Side-chain recognition between a nanobody and a DUF1874 domain-containing protein

The target is a DUF1874 domain-containing protein, or possibly one domain of it: MRYILNSAVITSPGTYRYRLLSVEEAKDWLDRGGFYSTIGYEETADAFERVFGVRPEVRRELIKMNPGDEALVFRLTKRLGDVSKKGHIGMEEVLANLEIGLLERIE

The starting binder is a nanobody (VHH) of 116 residues: EVQLVESGGGLVQPGRSLTLSCAASGFTVSKALMGWYRQAPGKQRELVAAIFDKSIQYADSVKGRFTISRDNAKNSIYLQMNSLRPEDTALYYCAAEVDEFSTTYWGQGTQVTVSS

The site on the target is built mostly from loops. One stretch runs from Arg60 to Lys64 and sets the hydrophobic Leu62 and Ile63 among charged residues. Nearby lie Gly40 and Tyr41, the helical Glu43 and Thr44, a loop between Asn6 and Thr11, and a segment from Arg75 to Arg79 that passes from strand into loop.

Every structure and outcome described here is a prediction, with no measured affinity behind it. Residues are numbered sequentially along each chain, not by an antibody scheme. Each variant is made from the running best and compared with it. At first that is the starting nanobody, which the calculation cannot place reliably on the target.

The first variant has glutamate in place of Asp99, in the binder's CDR3, and the predicted effect is negative. The substitution keeps the charge and lengthens the side chain by a methylene group. Neither form has a dependable binding geometry, so contacts cannot explain the difference.

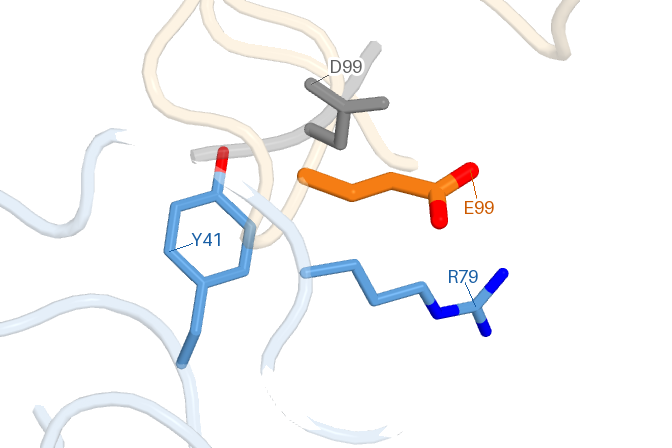
Glutamate in place of binder Asp99, with the old side chain gray, the new one orange, and target Tyr41 and Arg79 blue. Throughout, dashed lines are the polar contacts of just the one model drawn; a bond that most other predictions lack is treated as absent in the text.

Leucine in place of Asp53, in CDR2, is disfavored by the calculation. A branched hydrocarbon replaces a carboxylate side chain of similar shape, and the nanobody's position on the target remains uncertain.

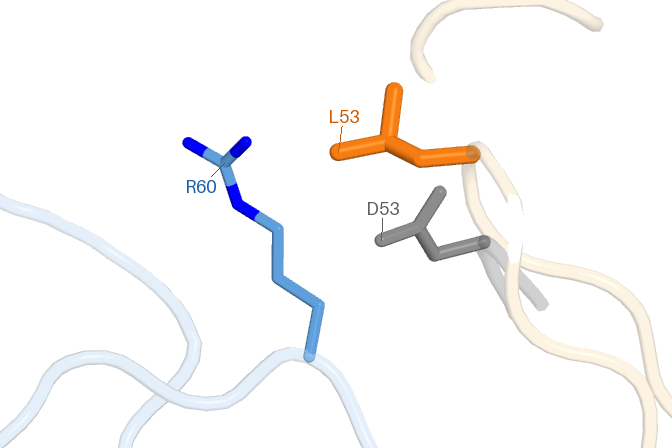
Leucine in place of binder Asp53, beside target Arg60.

With valine in place of Ala50, also in CDR2, the predicted effect is negative. Valine adds bulk close to the backbone, but without a settled complex there is no telling whether that bulk troubles the interface or the nanobody itself.

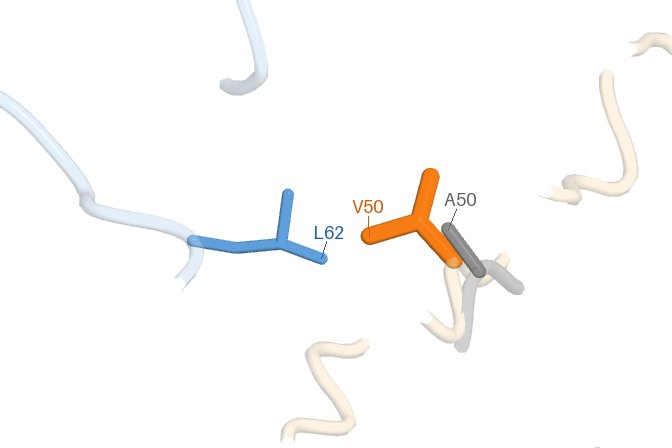
Valine in place of binder Ala50, with target Leu62.

Methionine in place of Phe52, in CDR2, leaves the prediction about where it was. A flexible hydrophobic chain does no more than the phenyl ring to define a binding mode, and the starting design remains the running best.

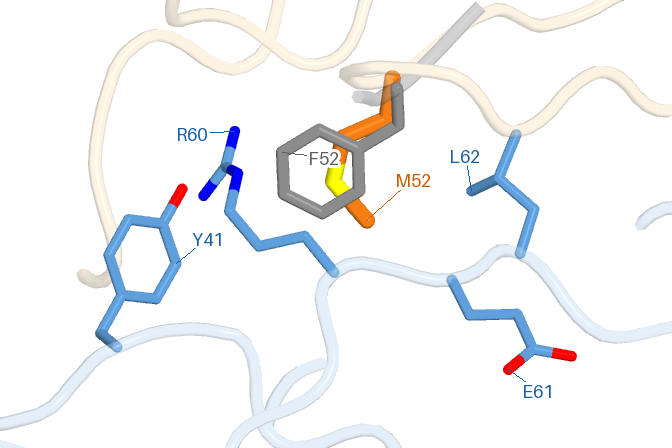
Methionine in place of binder Phe52, with target Tyr41, Arg60, Glu61 and Leu62.

Tyrosine in place of Glu97, in CDR3, is disfavored. Exchanging an acid for a large aromatic group leaves the complex unresolved, so the loss cannot be traced to any interaction.

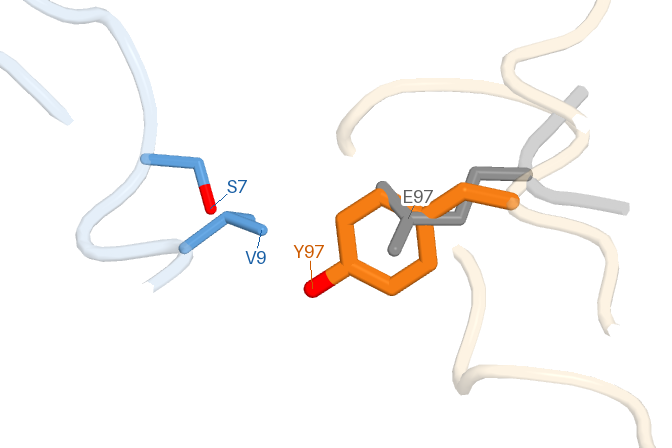
Tyrosine in place of binder Glu97, near target Ser7 and Val9.

For phenylalanine in place of Asp99, the predicted effect is negative, and no credible arrangement of the two proteins emerges. Both a longer acid and an uncharged ring thus fare worse than aspartate at this CDR3 position, for reasons the models do not reveal.

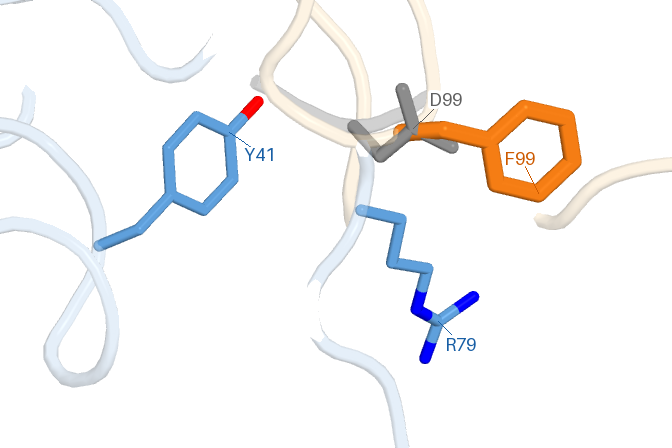
Phenylalanine in place of binder Asp99, with target Tyr41 and Arg79.

Phenylalanine in place of Ser55, in CDR2, is disfavored by the calculation. A small hydrogen-bonding side chain gives way to a bulky nonpolar one, and the binder's placement is doubtful both before and after.

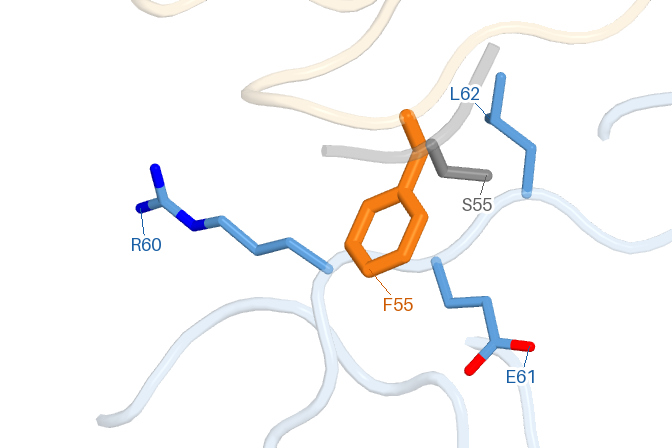
Phenylalanine in place of binder Ser55, with target Arg60, Glu61 and Leu62.

Tryptophan in place of Phe52 has a strongly positive predicted effect, and this variant becomes the running best. The nanobody now takes up a defined position, with Trp52 lying against target Gly40 and Tyr41 as well as Arg60, Glu61 and Leu62. An indole offers a broad, rigid face, well suited to the exposed backbone of a glycine and to the hydrocarbon portions of long side chains. It probably spans these two target loops in a way that the smaller phenyl ring and the flexible methionine cannot.

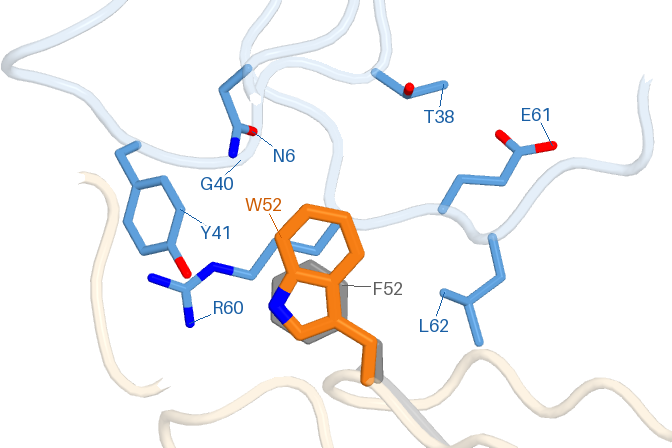
Tryptophan in place of binder Phe52, among target Asn6, Thr38, Gly40, Tyr41 and Arg60 to Leu62.

Leucine in place of Glu97, made with Trp52 retained, is about neutral in the calculation and is not kept. Either side chain only grazes target Ser7, Val9 and Tyr41. Such marginal contact seems to offer little reward for swapping a charge for a hydrophobic group of similar size.

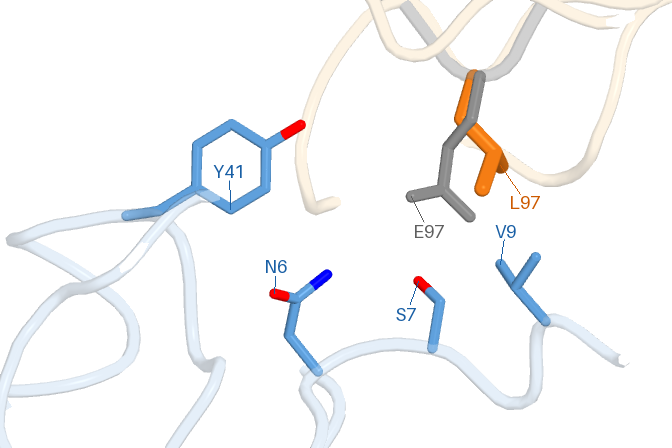
Leucine in place of binder Glu97, with target Asn6, Ser7, Val9 and Tyr41.

Arginine in place of Glu100, in CDR3, is strongly disfavored. The glutamate rests against target Tyr41 and sits close to the like charge of target Glu43, so a positive residue might seem a better match. Yet with arginine the defined binding mode disappears. Target Arg79 is also in the neighborhood, and reversing the charge may trade one repulsion for another while disturbing the fit against Tyr41. A single charge pair is a poor guide to a mixed surface.

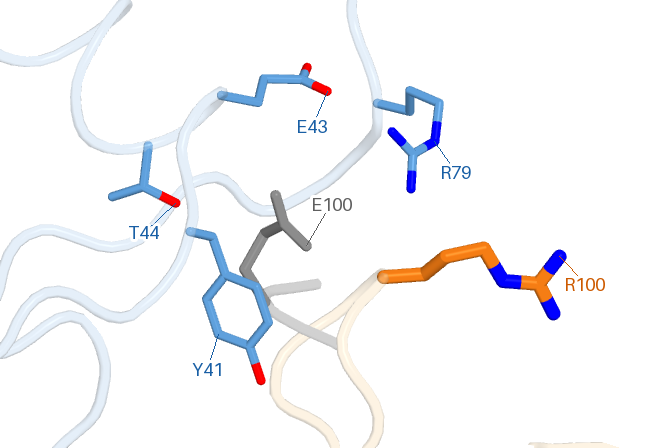
Arginine in place of binder Glu100, laid onto the earlier design's pose, with target Tyr41, Glu43, Thr44 and Arg79.

With phenylalanine in place of Ile51, in CDR2, the prediction is essentially unchanged. Both residues make only glancing contact with target Leu62. A hydrogen bond appears elsewhere, from the backbone of binder Lys31 to target Arg60, but brings no net advantage, and the running best keeps Ile51.

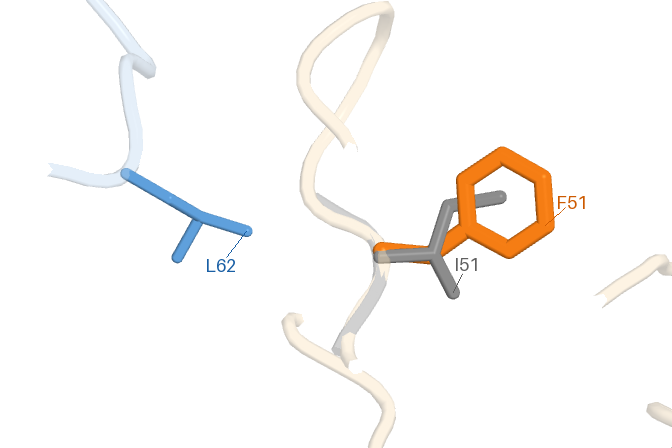
Phenylalanine in place of binder Ile51, near target Leu62.

Proline in place of Ile56, in CDR2, has a large negative predicted effect. The isoleucine scarcely reaches target Leu62, yet the variant can no longer be placed reliably. The likelier cause lies in the backbone: proline removes an amide hydrogen and restricts the chain's angles, which could displace neighboring residues that do engage the target.

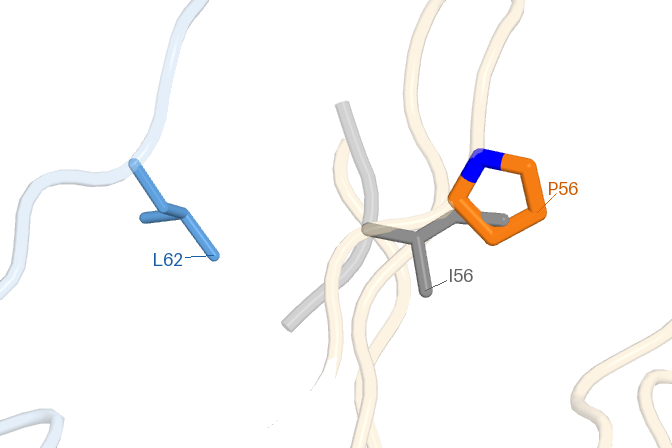
Proline in place of binder Ile56, near target Leu62.

Proline in place of Ile51 is heavily disfavored. The isoleucine's light touch on target Leu62 is little to lose, but the whole complex becomes uncertain. Since phenylalanine is tolerated here, this position appears to matter less for its side chain than for the backbone shape that presents the adjacent Trp52.

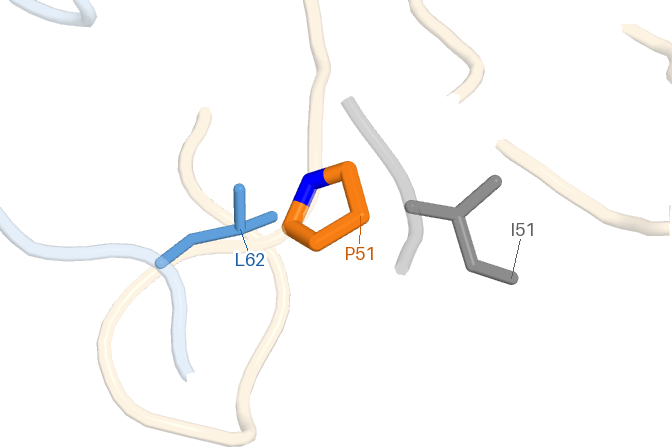
Proline in place of binder Ile51, superimposed on the earlier design's pose, with target Leu62.

For arginine in place of Ser55, the predicted effect is strongly negative. Serine fits against target Glu61 and Leu62 and forms a hydrogen bond to the Leu62 backbone, whereas the arginine variant has no well-defined orientation. Although arginine could in principle pair with Glu61, a position so near the target's main chain probably lacks room for it.

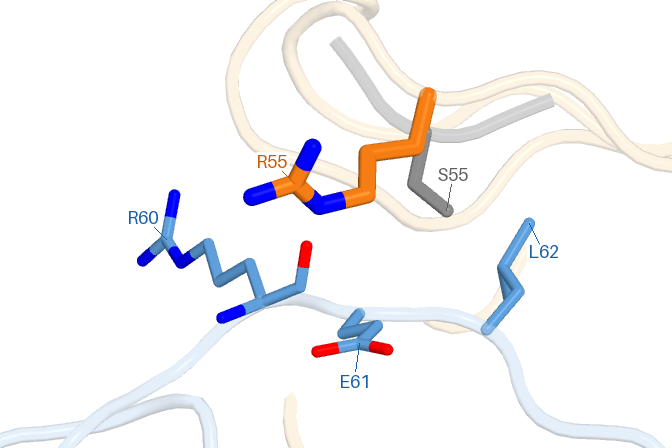
Arginine in place of binder Ser55, laid onto the earlier design's pose, with target Arg60, Glu61 and Leu62.

Leucine in place of Gln57, in CDR2, is favored by the calculation and joins Trp52 in the running best. Glutamine hydrogen-bonds to the backbone of target Leu62 and contacts Leu62 and Lys64. Leucine gives up the hydrogen bond, keeps those packing partners, and extends to target Thr11 and Ile63. The wider nonpolar contact apparently outweighs the lost bond, which is plausible because a polar group must shed bound water before it can pair at an interface.

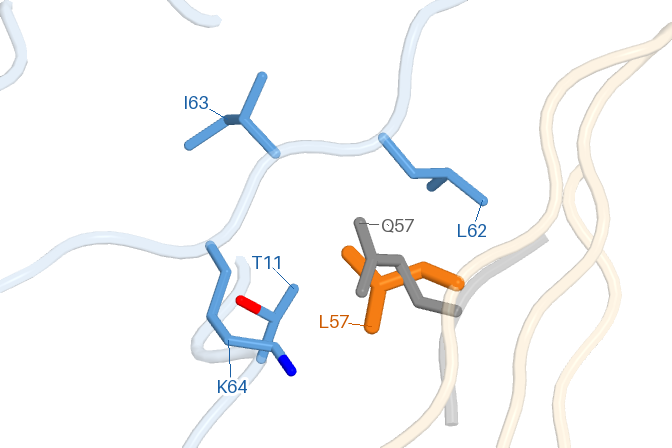
Leucine in place of binder Gln57, with target Thr11, Leu62, Ile63 and Lys64.

Glutamate in place of Ser55 is strongly disfavored. The serine's fit against target Glu61 and Leu62, with its bond to the Leu62 backbone, gives way to an unresolved complex. Repulsion from Glu61 may contribute, but acidic, basic and aromatic replacements have all lost ground here, which points to size and the missing hydroxyl as the common cause.

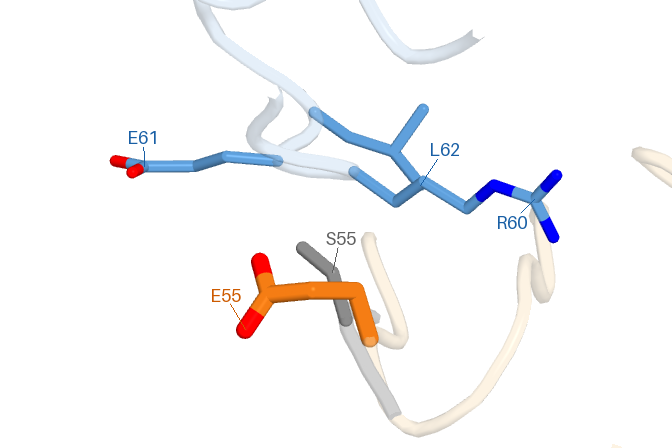
Glutamate in place of binder Ser55, with target Arg60, Glu61 and Leu62.

With glycine in place of Ser102, in CDR3, the predicted effect is positive, and the substitution is carried forward alongside Trp52 and Leu57. Residue 102 only brushes target Arg75 in either form. The gains come further along the loop, where the backbone of binder Asp99 forms a hydrogen bond to target Tyr41 and binder Glu100 makes a salt bridge with target Arg79. Glycine allows backbone angles that other residues resist, and it may let CDR3 settle into a shape that supports these interactions.

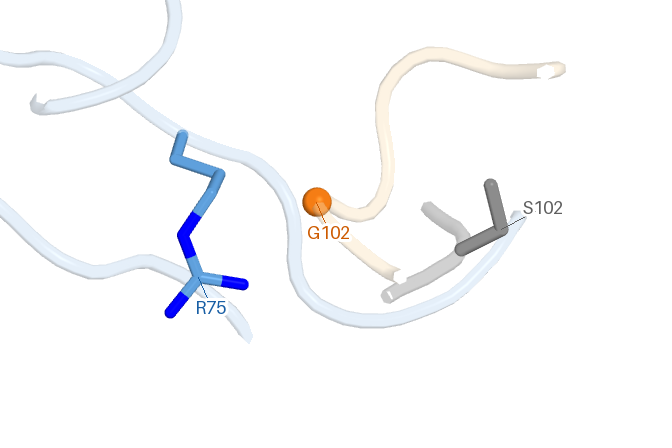
Glycine in place of binder Ser102, with the old binder laid onto the new pose beside target Arg75.

Arginine in place of Ser55, now tried in the presence of Leu57 and Gly102, again has a large negative predicted effect. The serine still lies against target Glu61 and Leu62 and bonds to the Leu62 backbone, and replacing it again leaves the binding mode undefined. The gains elsewhere do not make up for this local mismatch.

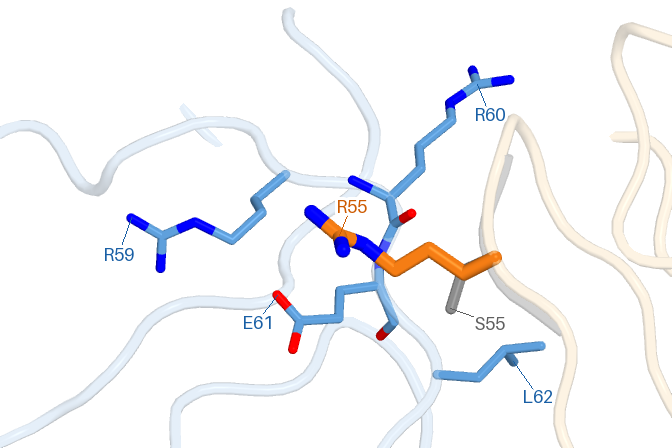
Arginine in place of binder Ser55, superimposed on the earlier design's pose, with target Arg59 to Leu62.

Tyrosine in place of Trp52 is disfavored by the calculation. It keeps contact with target Arg60 and Leu62 but loses the tryptophan's packing against Gly40, Tyr41 and Glu61. Other contacts shift as well. Binder Ala50 meets target Leu62 and binder Glu97 hydrogen-bonds to target Ser7, while binder Leu57 leaves target Ile63 and the backbone of binder Tyr58 loses its bond to target Lys64. As with phenylalanine, a single ring seems too small to cover both target loops, and Trp52 stays.

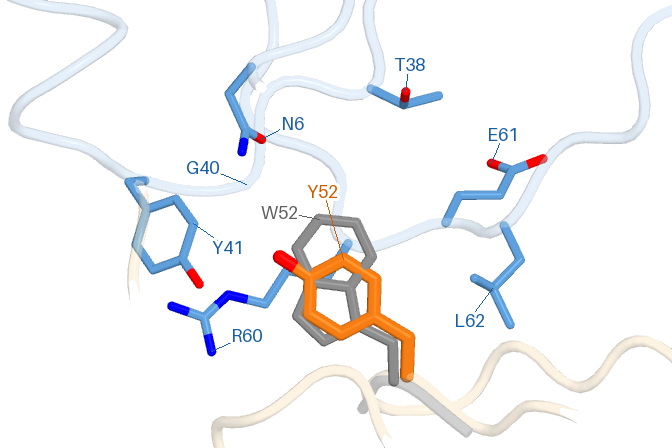
Tyrosine in place of binder Trp52, among target Asn6, Thr38, Gly40, Tyr41 and Arg60 to Leu62.

The best design overall therefore has tryptophan in place of Phe52, leucine in place of Gln57 and glycine in place of Ser102. The calculation favors it greatly over the starting nanobody, although confidence in its modelled interface is only moderate.

Its sequence is: EVQLVESGGGLVQPGRSLTLSCAASGFTVSKALMGWYRQAPGKQRELVAAIWDKSILYADSVKGRFTISRDNAKNSIYLQMNSLRPEDTALYYCAAEVDEFGTTYWGQGTQVTVSS

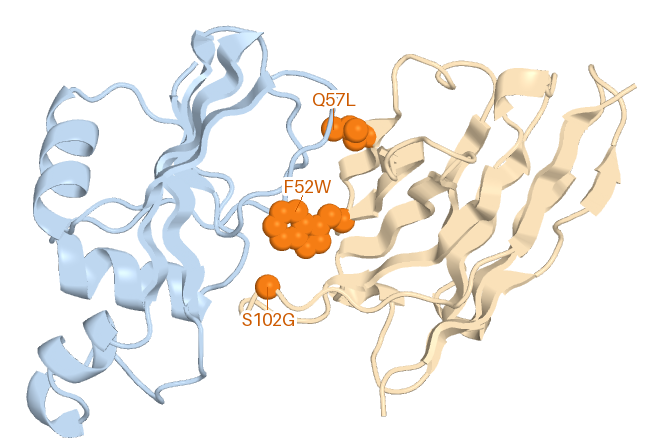
The whole final complex, with the target pale blue, the binder pale orange, and the side chains that differ from the start as orange spheres.

What the predictions favor against this target is, first, a CDR2 fitted along the target's Arg60 to Lys64 stretch. Binder position 52 calls for tryptophan, broad enough to reach from there to target Gly40 and Tyr41. Position 55 does best with the small serine, bonded to the target's Leu62 backbone, and position 57 with a hydrophobic leucine that reaches target Thr11 and Ile63. Around this core, binder Lys31 and Asp53 engage target Arg60, binder Leu33 and Leu47 meet target Leu62 and Thr11 respectively, and target Lys64 is held by the binder's Tyr58 backbone and a salt bridge from Asp60. Of these supporting residues, only Asp53 is tested by substitution.

The predictions also favor a CDR3 that lies between target Tyr41 and the Arg75 to Arg79 segment. Here the binder's Asp99 backbone bonds to Tyr41, the acidic Glu100 pairs with Arg79, and Phe101 covers target Leu76 to Arg79 while its backbone bonds to Arg75. Glycine at 102 appears to ease that arrangement. The substitutions to avoid are smaller side chains at binder position 52, bulky or charged ones at 55, arginine at 100, and proline at 51 or 56, where residues with little direct contact seem to hold CDR2 in the shape the target accepts.